The chemical problem at this site on the HPr family phosphocarrier protein from a Lachnospiraceae bacterium was how to grip a mixed surface of strand, helix and loop. Greasy side chains sat among charged and polar groups, and any polar group that a binder covered would need a new partner to replace the water it lost.

The target sequence: MVQKKMAIDITADLDRRPIAKLVQEASKFESTVYFEYKDKKVNAKSIMGMMTFISIMNRATAANDLIDVIVNGSDEEEAMKSIEAFFA

The starting design, a 121-residue nanobody: QVQLVESGGGLVQAGGSLRLSCAASGFTSSIKNVAWYRQAPGKEREWVAAISTRSGTPRYADSVKGRFTISRDNAKNTVYLQMNSLKPEDTAVYYCNVLVRIGSLLPSVYWGQGTQVTVSA

Predicted structure:
Amino acid sequence: MVQKKMAIDITADLDRRPIAKLVQEASKFESTVYFEYKDKKVNAKSIMGMMTFISIMNRATAANDLIDVIVNGSDEEEAMKSIEAFFA
Amino acid sequence: QVQLVESGGGLVQAGGSLRLSCAASGFTSSIKNVAWYRQAPGKEREWVAAISTRSGTPRYADSVKGRFTISRDNAKNTVYLQMNSLKPEDTAVYYCNVLVRIGSLLPSVYWGQGTQVTVSA
Repeated sequence: MVQKKMAIDITADLDRRPIAKLVQEASKFESTVYFEYKDKKVNAKSIMGMMTFISIMNRATAANDLIDVIVNGSDEEEAMKSIEAFFA
Repeated sequence: QVQLVESGGGLVQAGGSLRLSCAASGFTSSIKNVAWYRQAPGKEREWVAAISTRSGTPRYADSVKGRFTISRDNAKNTVYLQMNSLKPEDTAVYYCNVLVRIGSLLPSVYWGQGTQVTVSA
């Protein structure tokens, strides 16, 4: 299992700015991928879950907080690098 | 590096007003959001308000909505918190903070030293 805190900074496009692409990217890996902020944990492979991620990002941004990225599986190192690159 | 200096705190009677300032210096172009927090003795630090430096969109905690107004002067890299109709429950040390990412470096959270607000009954 690998876990990292990330600064998630989205530009204010009102739609699900590349949420579907993030879900597709996370889904390439065997590892589980979760985003967590306070009492909210969302599965990065779930499009419905990730749509609620926008509200989580907005709360974290307003608070100047980092979001936890939690990856667990046989390809966890590669999956984490891919997620980091997506938000780079 | 970013440095934050809060000012404007003091002692005020209930129903009064204070204006807090958070002046930022250093790599301020990387600042996308400025937040105010407060911490009363024996309590956890709580989020109060924030403003996006890009859109100017303000956000408020329910406990202060309608009484506090956050604003920014982009030319001065300063964020203001206008606090009206103050209550003894507003007594706390007020802090501002920012989240900064510089290039490919890991993100850093910067806090000011805080300014005391005391509201007497």

Numbering is sequential along each chain and follows no antibody scheme. All structures and binding effects here were computed, not measured, and may be mistaken.

In the starting model, the binder's Asn33, Tyr37, Trp47 and Asn97 hydrogen-bonded to the target's Thr61 to Asn64 stretch. From the CDR3 loop, Leu99 and Pro107 lay against target Ala7 and Leu66. Each round changed the template, meaning the best design up to that point, and was compared with it.

Round 1 made Arg101Gly, and predicted affinity for the target fell sharply. This CDR3 arginine had hydrogen-bonded to the backbone of target Ala7 and Phe87, whereas the variant could not be placed on the target with any confidence. Glycine removes the side chain and loosens the backbone, so either lost anchoring or a floppier loop could have been responsible.

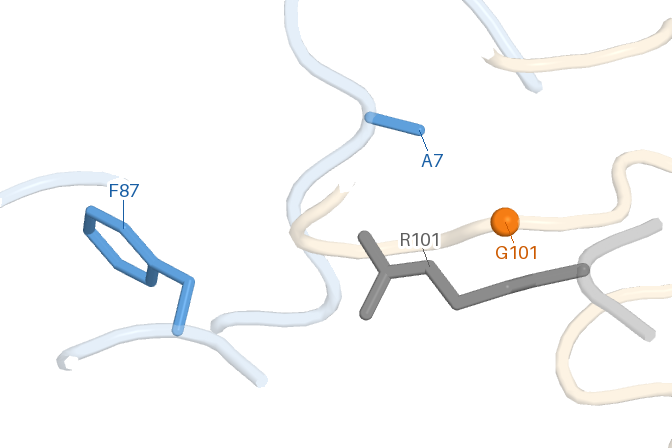
Arg101Gly near target Ala7 and Phe87, with the old side chain in gray, the new one in orange and target residues in blue. Throughout, dashed lines are the polar contacts of just the one model drawn; some don't hold up in repeat predictions, and the text doesn't count them.

In round 2, Arg59Trp left the nanobody a weaker binder in the prediction. In CDR2, the arginine had rested on target Ala62. The tryptophan also reached Thr11 and Thr61 and hydrogen-bonded to Asn58, while its neighbors picked up target Asp9 and Thr11. However, binder Asn33 lost its hold on Ala62, and Trp47 its packing on Ala63. The bulky ring seems to have bought new contacts at the expense of more useful ones.

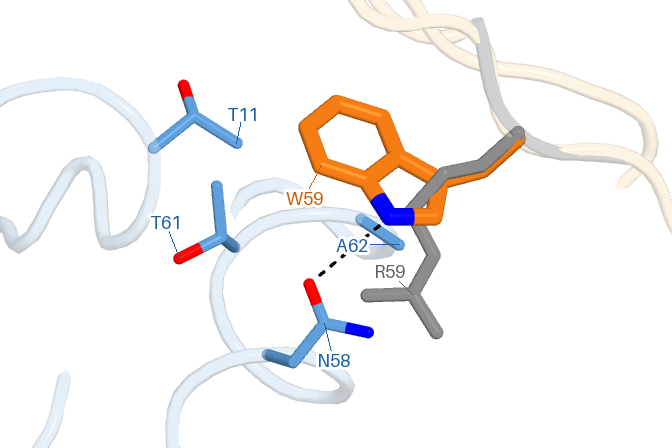
Arg59Trp with target Thr11, Asn58, Thr61 and Ala62, the old binder laid onto the new pose.

The affinity prediction for Leu99Gly/Arg101Met, in round 3, was a steep decline from the template. No reliable pose emerged. Leu99 had covered target Ala7, Asn64 and Leu66, which glycine cannot do, and methionine has arginine's flexibility without its hydrogen-bond donors. Either loss could have mattered.

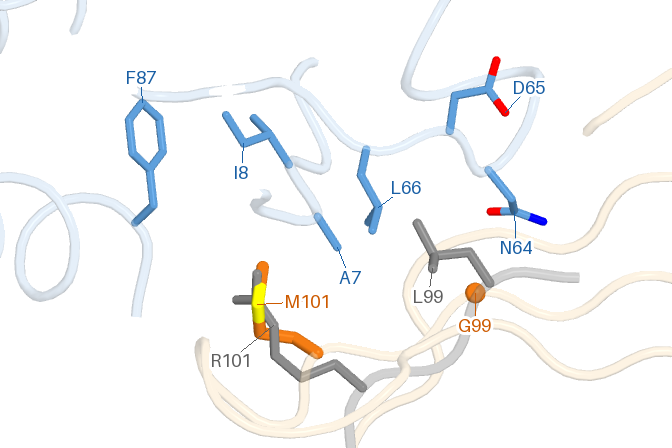
Leu99Gly/Arg101Met beside target Ala7, Ile8, Asn64, Asp65, Leu66 and Phe87.

Round 4 introduced Ser104Ile/Leu105Phe, and the computed effect on binding was favorable. Neither original CDR3 residue had touched the target consistently. Ile104 now packed against target Met6, Glu84 and Phe87 and formed a main-chain hydrogen bond with Ala7, while Phe105 lay on Lys4, Met6, Met80 and Glu84. The extra buried nonpolar surface probably outweighed the loss of binder Arg101's bond to Phe87. The pair became part of the template.

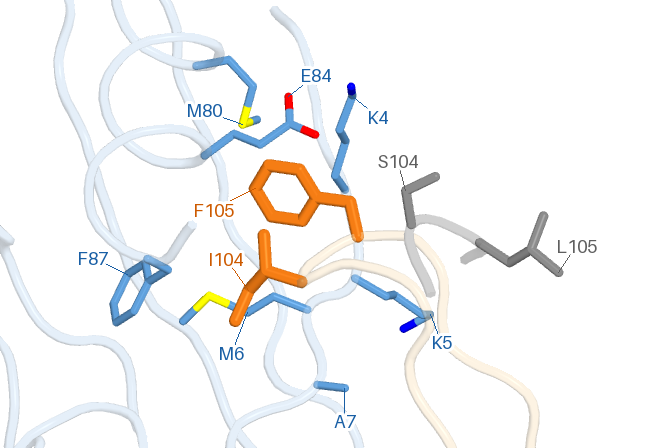
Ser104Ile/Leu105Phe with target Lys4, Lys5, Met6, Ala7, Met80, Glu84 and Phe87, the old binder laid onto the new pose.

For the Thr53Val variant of round 5, modelled affinity dropped far below the template's. This CDR2 threonine had no lasting contact with the target, yet exchanging its hydroxyl for a methyl left no dependable pose. The interface contacts did not explain the result.

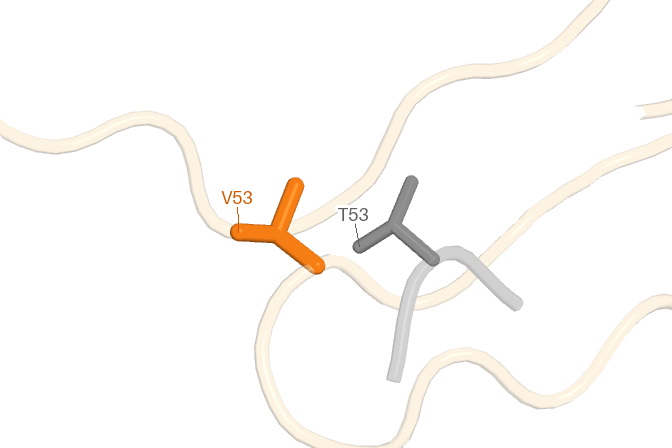
Thr53Val, with no target residue close enough to be drawn.

Lys32His/Asn33Ser, in round 6, was predicted to make a much weaker binder, and its placement was uncertain. In CDR1, Lys32 had only grazed target Asp9, but Asn33 had hydrogen-bonded to Asn64 and to the backbone of Thr61 and Ala62. Serine is shorter and lacks an amide's paired donor and acceptor. That made it the likelier cause, although the histidine was never tested separately.

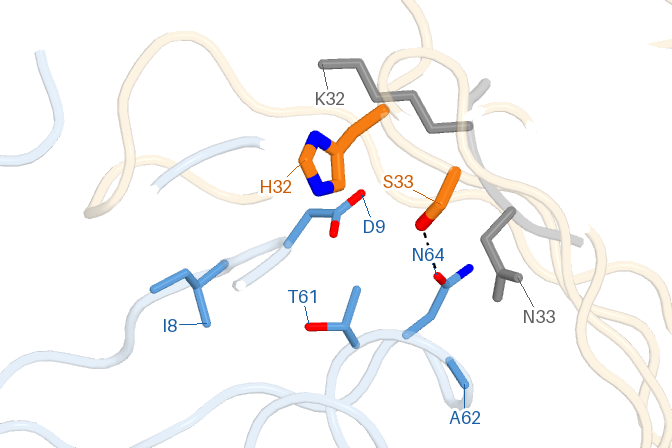
Lys32His/Asn33Ser near target Ile8, Asp9, Thr61, Ala62 and Asn64.

Round 7 tried Arg101Pro/Phe105Glu, and the affinity estimate showed a large decline, with no trustworthy pose. In this template, Arg101 packed on target Ala7, bonded to its backbone and formed a salt bridge with Asp13. Proline could supply neither polar interaction and would constrain the loop. Glutamate, meanwhile, put a negative charge where Phe105 had met target Met6, Met80 and the acidic Glu84. Both changes were plausible liabilities.

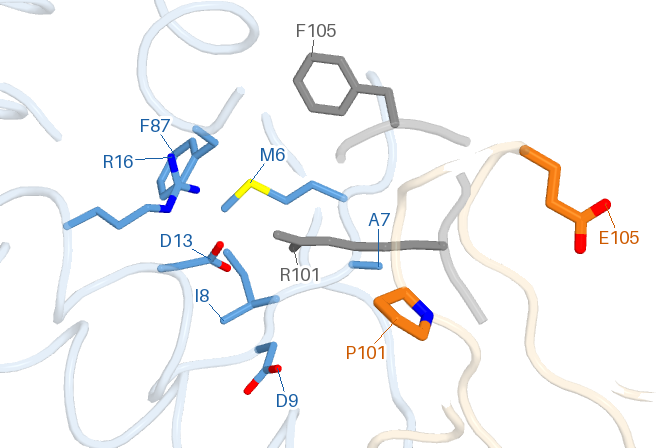
Arg101Pro/Phe105Glu laid onto the earlier design's pose, with target Met6, Ala7, Ile8, Asp9, Asp13, Arg16 and Phe87.

The predicted effect of Pro107Asn in round 8 was favorable for binding. The CDR3 proline had leaned on target Leu66, whereas the asparagine made a backbone-to-backbone hydrogen bond with Ala7. Proline has no backbone NH, so replacing it may have let the loop pair with the target's strand.

The whole pose shifted as well. Binder Ala35 and Asn97 gained contacts with target Asn64, and Leu99 with Thr61, while Asn33 lost its bond to Thr61 and Trp47 let go of Ala62. The benefit may have come from this rearrangement as much as from the new bond. Asn107 was carried forward.

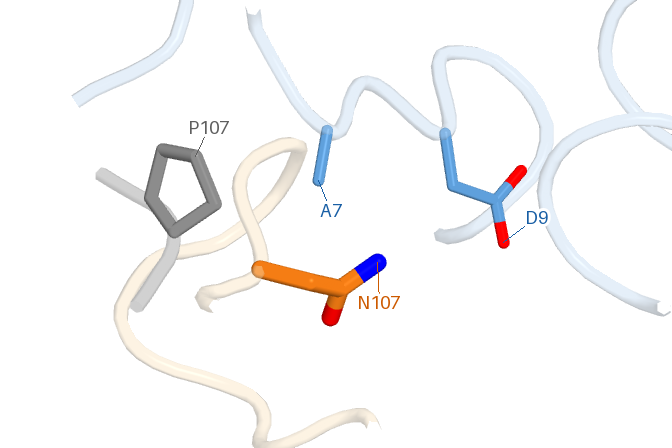
Pro107Asn with target Ala7 and Asp9, the old binder laid onto the new pose.

With Ala35Ser/Val109Tyr in round 9, expected affinity fell a long way, and the complex could not be modelled convincingly. Ala35 in CDR1 had sat against target Asn64, and Val109 in CDR3 against Leu66. A hydroxyl in the first spot or a large ring in the second might have spoiled a close fit, but the round could not distinguish them.

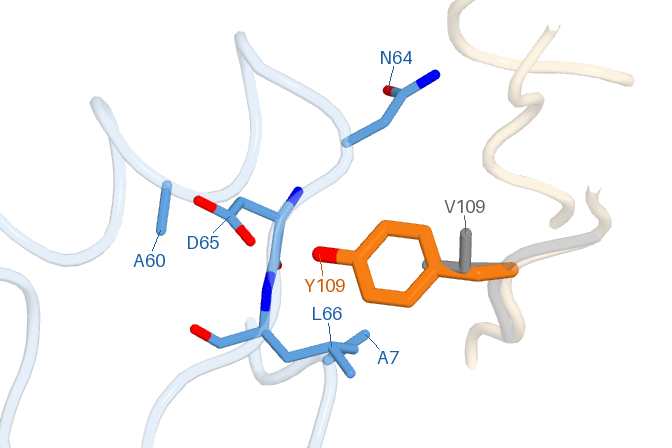
Val109Tyr laid onto the earlier design's pose, with target Ala7, Ala60, Asn64, Asp65 and Leu66.

In round 10, Phe105Leu gave what was computed to be a weaker binder. In the shifted pose, Phe105 bonded through its backbone to target Asp9 and packed among Asp9, Ile10, Asp13, Arg16, Pro18, Phe86 and Phe87. Leucine kept that bond, added a backbone bond to Phe87 and touched Ala12, but lost the packing on Asp9, Arg16, Pro18 and Phe86. The broad aromatic ring apparently filled this spot better than a smaller branched chain.

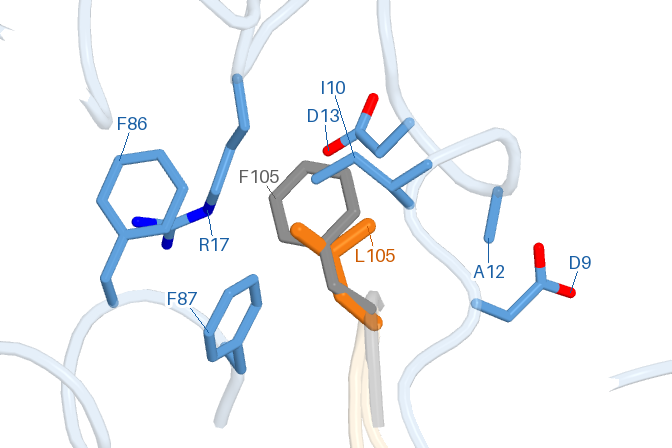
Phe105Leu with target Asp9, Ile10, Ala12, Asp13, Arg17, Phe86 and Phe87.

The forecast for Asn97Leu/Val98Thr, in round 11, was a severe decline in affinity from the template. No credible pose was found. At the base of CDR3, Asn97 had hydrogen-bonded to both the side chain and backbone of target Asn64, which Val98 only brushed. Leucine is about the size of asparagine but would leave those polar groups without a side-chain partner. That was the more obvious suspect, though the threonine could have contributed.

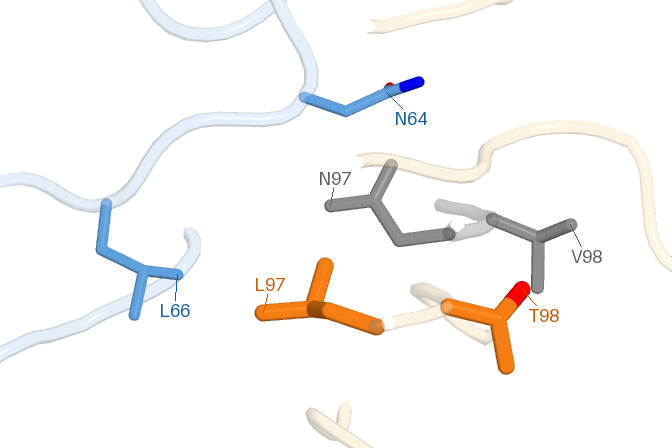
Asn97Leu/Val98Thr beside target Asn64 and Leu66.

Round 12 brought Gly103Ala/Val109Ile, whose modelled effect on binding was favorable. Gly103 had hardly reached target Ala88, and alanine's methyl now rested on it. Ile109 kept valine's contact with target Leu66 and extended to Ala7, Asn64 and Asp65. Each change added a single carbon and probably tightened the fit, though their shares of the gain were unknown. Both entered the template.

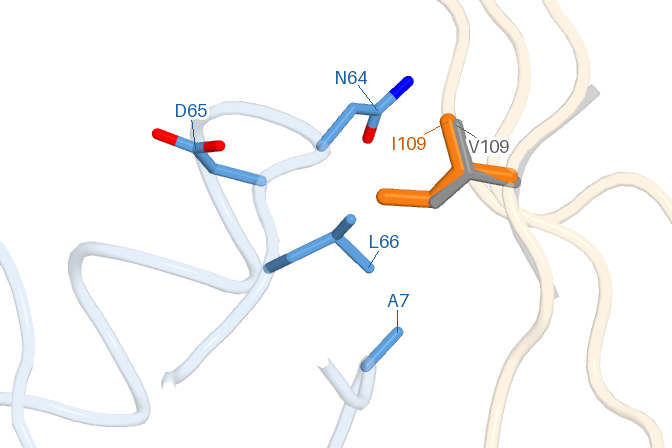
Val109Ile with target Ala7, Asn64, Asp65 and Leu66.

For Leu106Ile in round 13, predicted affinity relative to the template fell. The CDR3 leucine had spanned target Met6 and Phe87, while isoleucine retained only Phe87. The two side chains are isomers, so the likely difference was shape: branching nearer the backbone seems to have cost the reach to Met6.

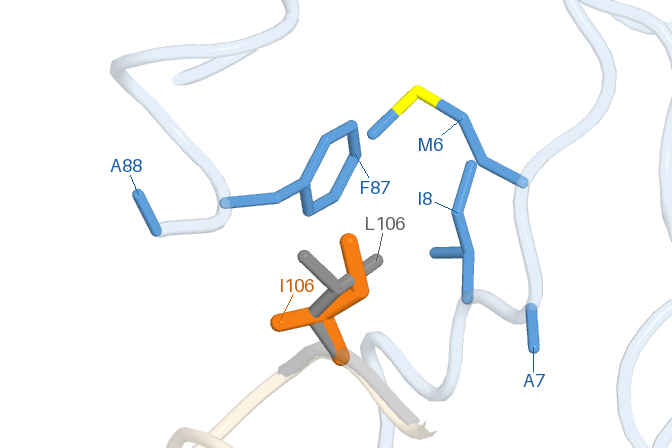
Leu106Ile with target Met6, Ala7, Ile8, Phe87 and Ala88.

Ser108Val, in round 14, left the nanobody about as good a binder by prediction. The serine had made no persistent target contact, and valine only skimmed target Ala7. Although both its neighbors in CDR3 engaged the target, this side chain evidently had little to bury. The template kept serine.

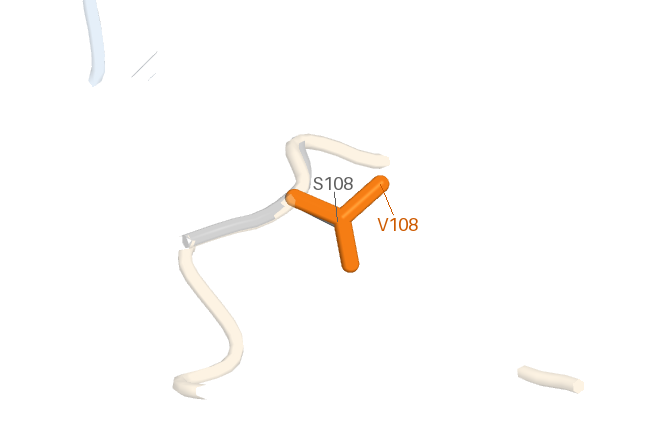
Ser108Val, with no target residue near enough to be drawn.

The affinity estimate for Ser29Asp/Ile104Arg in round 15 showed no real departure from the template. Position 29 in CDR1 stayed clear of the target as either residue. Arg104 traded isoleucine's packing on target Arg16 for a salt bridge with Asp13, and binder Phe105 gained contact with Phe86 while losing Arg16. The pair was not adopted.

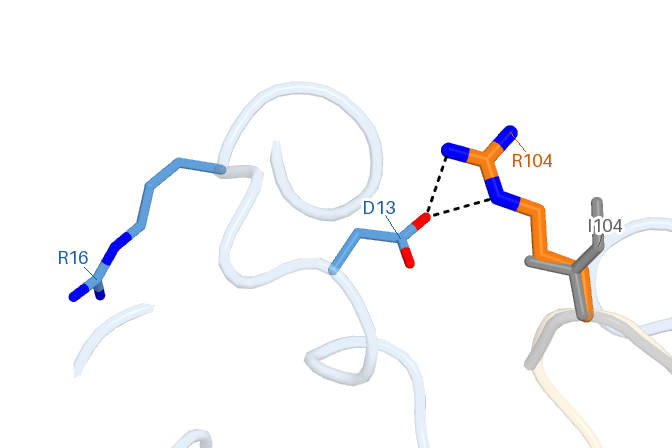
Ile104Arg with target Asp13 and Arg16.

Round 16 tested Ile104Arg alone, and the computed effect on binding was neutral. The same contacts were exchanged, which suggested that Asp29 had not been masking a gain. A surface salt bridge pays a price for displacing water, and this one seemed worth about as much as the packing it replaced. Ile104 stayed.

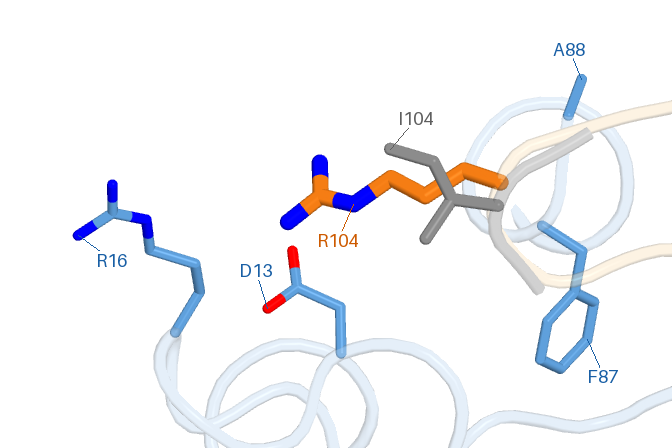
Ile104Arg with target Asp13, Arg16, Phe87 and Ala88.

For Ser30Leu/Thr57Ile in round 17, expected affinity stayed roughly level. Neither the CDR1 position nor the CDR2 position held a contact with the target before or after, so the added hydrophobic surface presumably went unused. The template was unchanged.

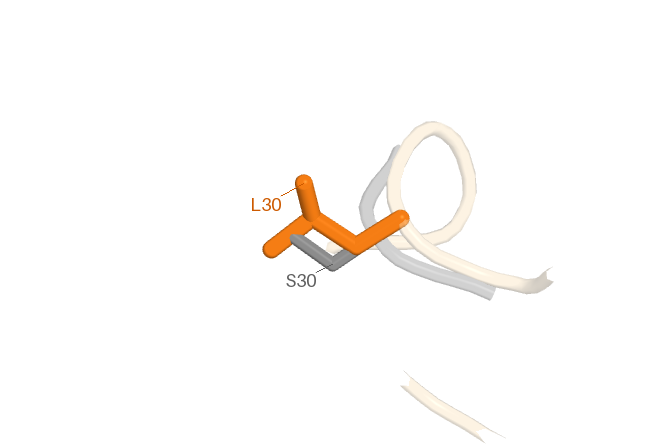
Ser30Leu, with no target residue within drawing distance.

The best design overall was the round 12 template, carrying Gly103Ala/Ser104Ile/Leu105Phe/Pro107Asn/Val109Ile, all in CDR3. It had a confidently modelled interface and was predicted to bind far better than the starting nanobody.

Its sequence: QVQLVESGGGLVQAGGSLRLSCAASGFTSSIKNVAWYRQAPGKEREWVAAISTRSGTPRYADSVKGRFTISRDNAKNTVYLQMNSLKPEDTAVYYCNVLVRIAIFLNSIYWGQGTQVTVSA

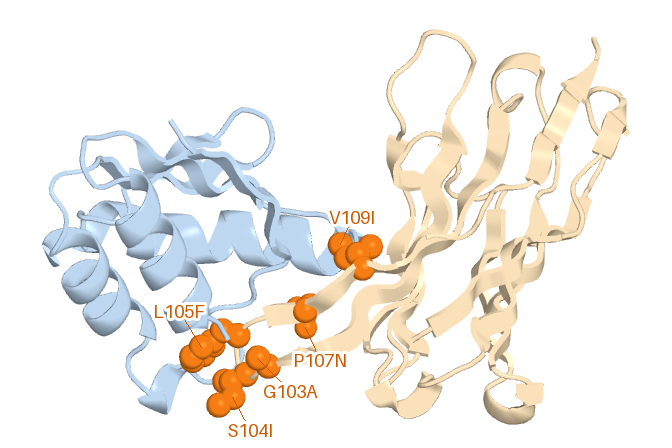
The whole final complex, with the target in pale blue, the binder in pale orange and side chains that differ from the start as orange spheres.

For this target, the predictions favored a polar anchor combined with a closely fitted, largely hydrophobic CDR3. The anchor centered on target Asn64, held by the amides of binder Asn33 and Asn97 and flanked by a small Ala35 and a nonpolar Leu99, with Tyr37 and Trp47 engaging target Ala63. In CDR3, the backbone at 105 and 107 paired with target Asp9 and Ala7, which argued against proline at 107. The preferred side chains were an aromatic ring at 105 near target Ile10, Pro18 and Phe87, and leucine at 106 across Met6 and Phe87. Alanine at 103 and isoleucine at 109 were favored as a pair, while 104 accepted isoleucine or arginine.

The predictions disfavored tryptophan at binder position 59 and valine at 53, and, with the caveat that the changes came in pairs, loss of either anchoring asparagine, glutamate at 105 and tyrosine at 109. Every variant lacking Arg101 fared much worse, although those tests preceded the pose shift and it made no steady contact in the final model. Adding grease at 30, 57 or 108, where there was little target surface to meet, brought no predicted benefit.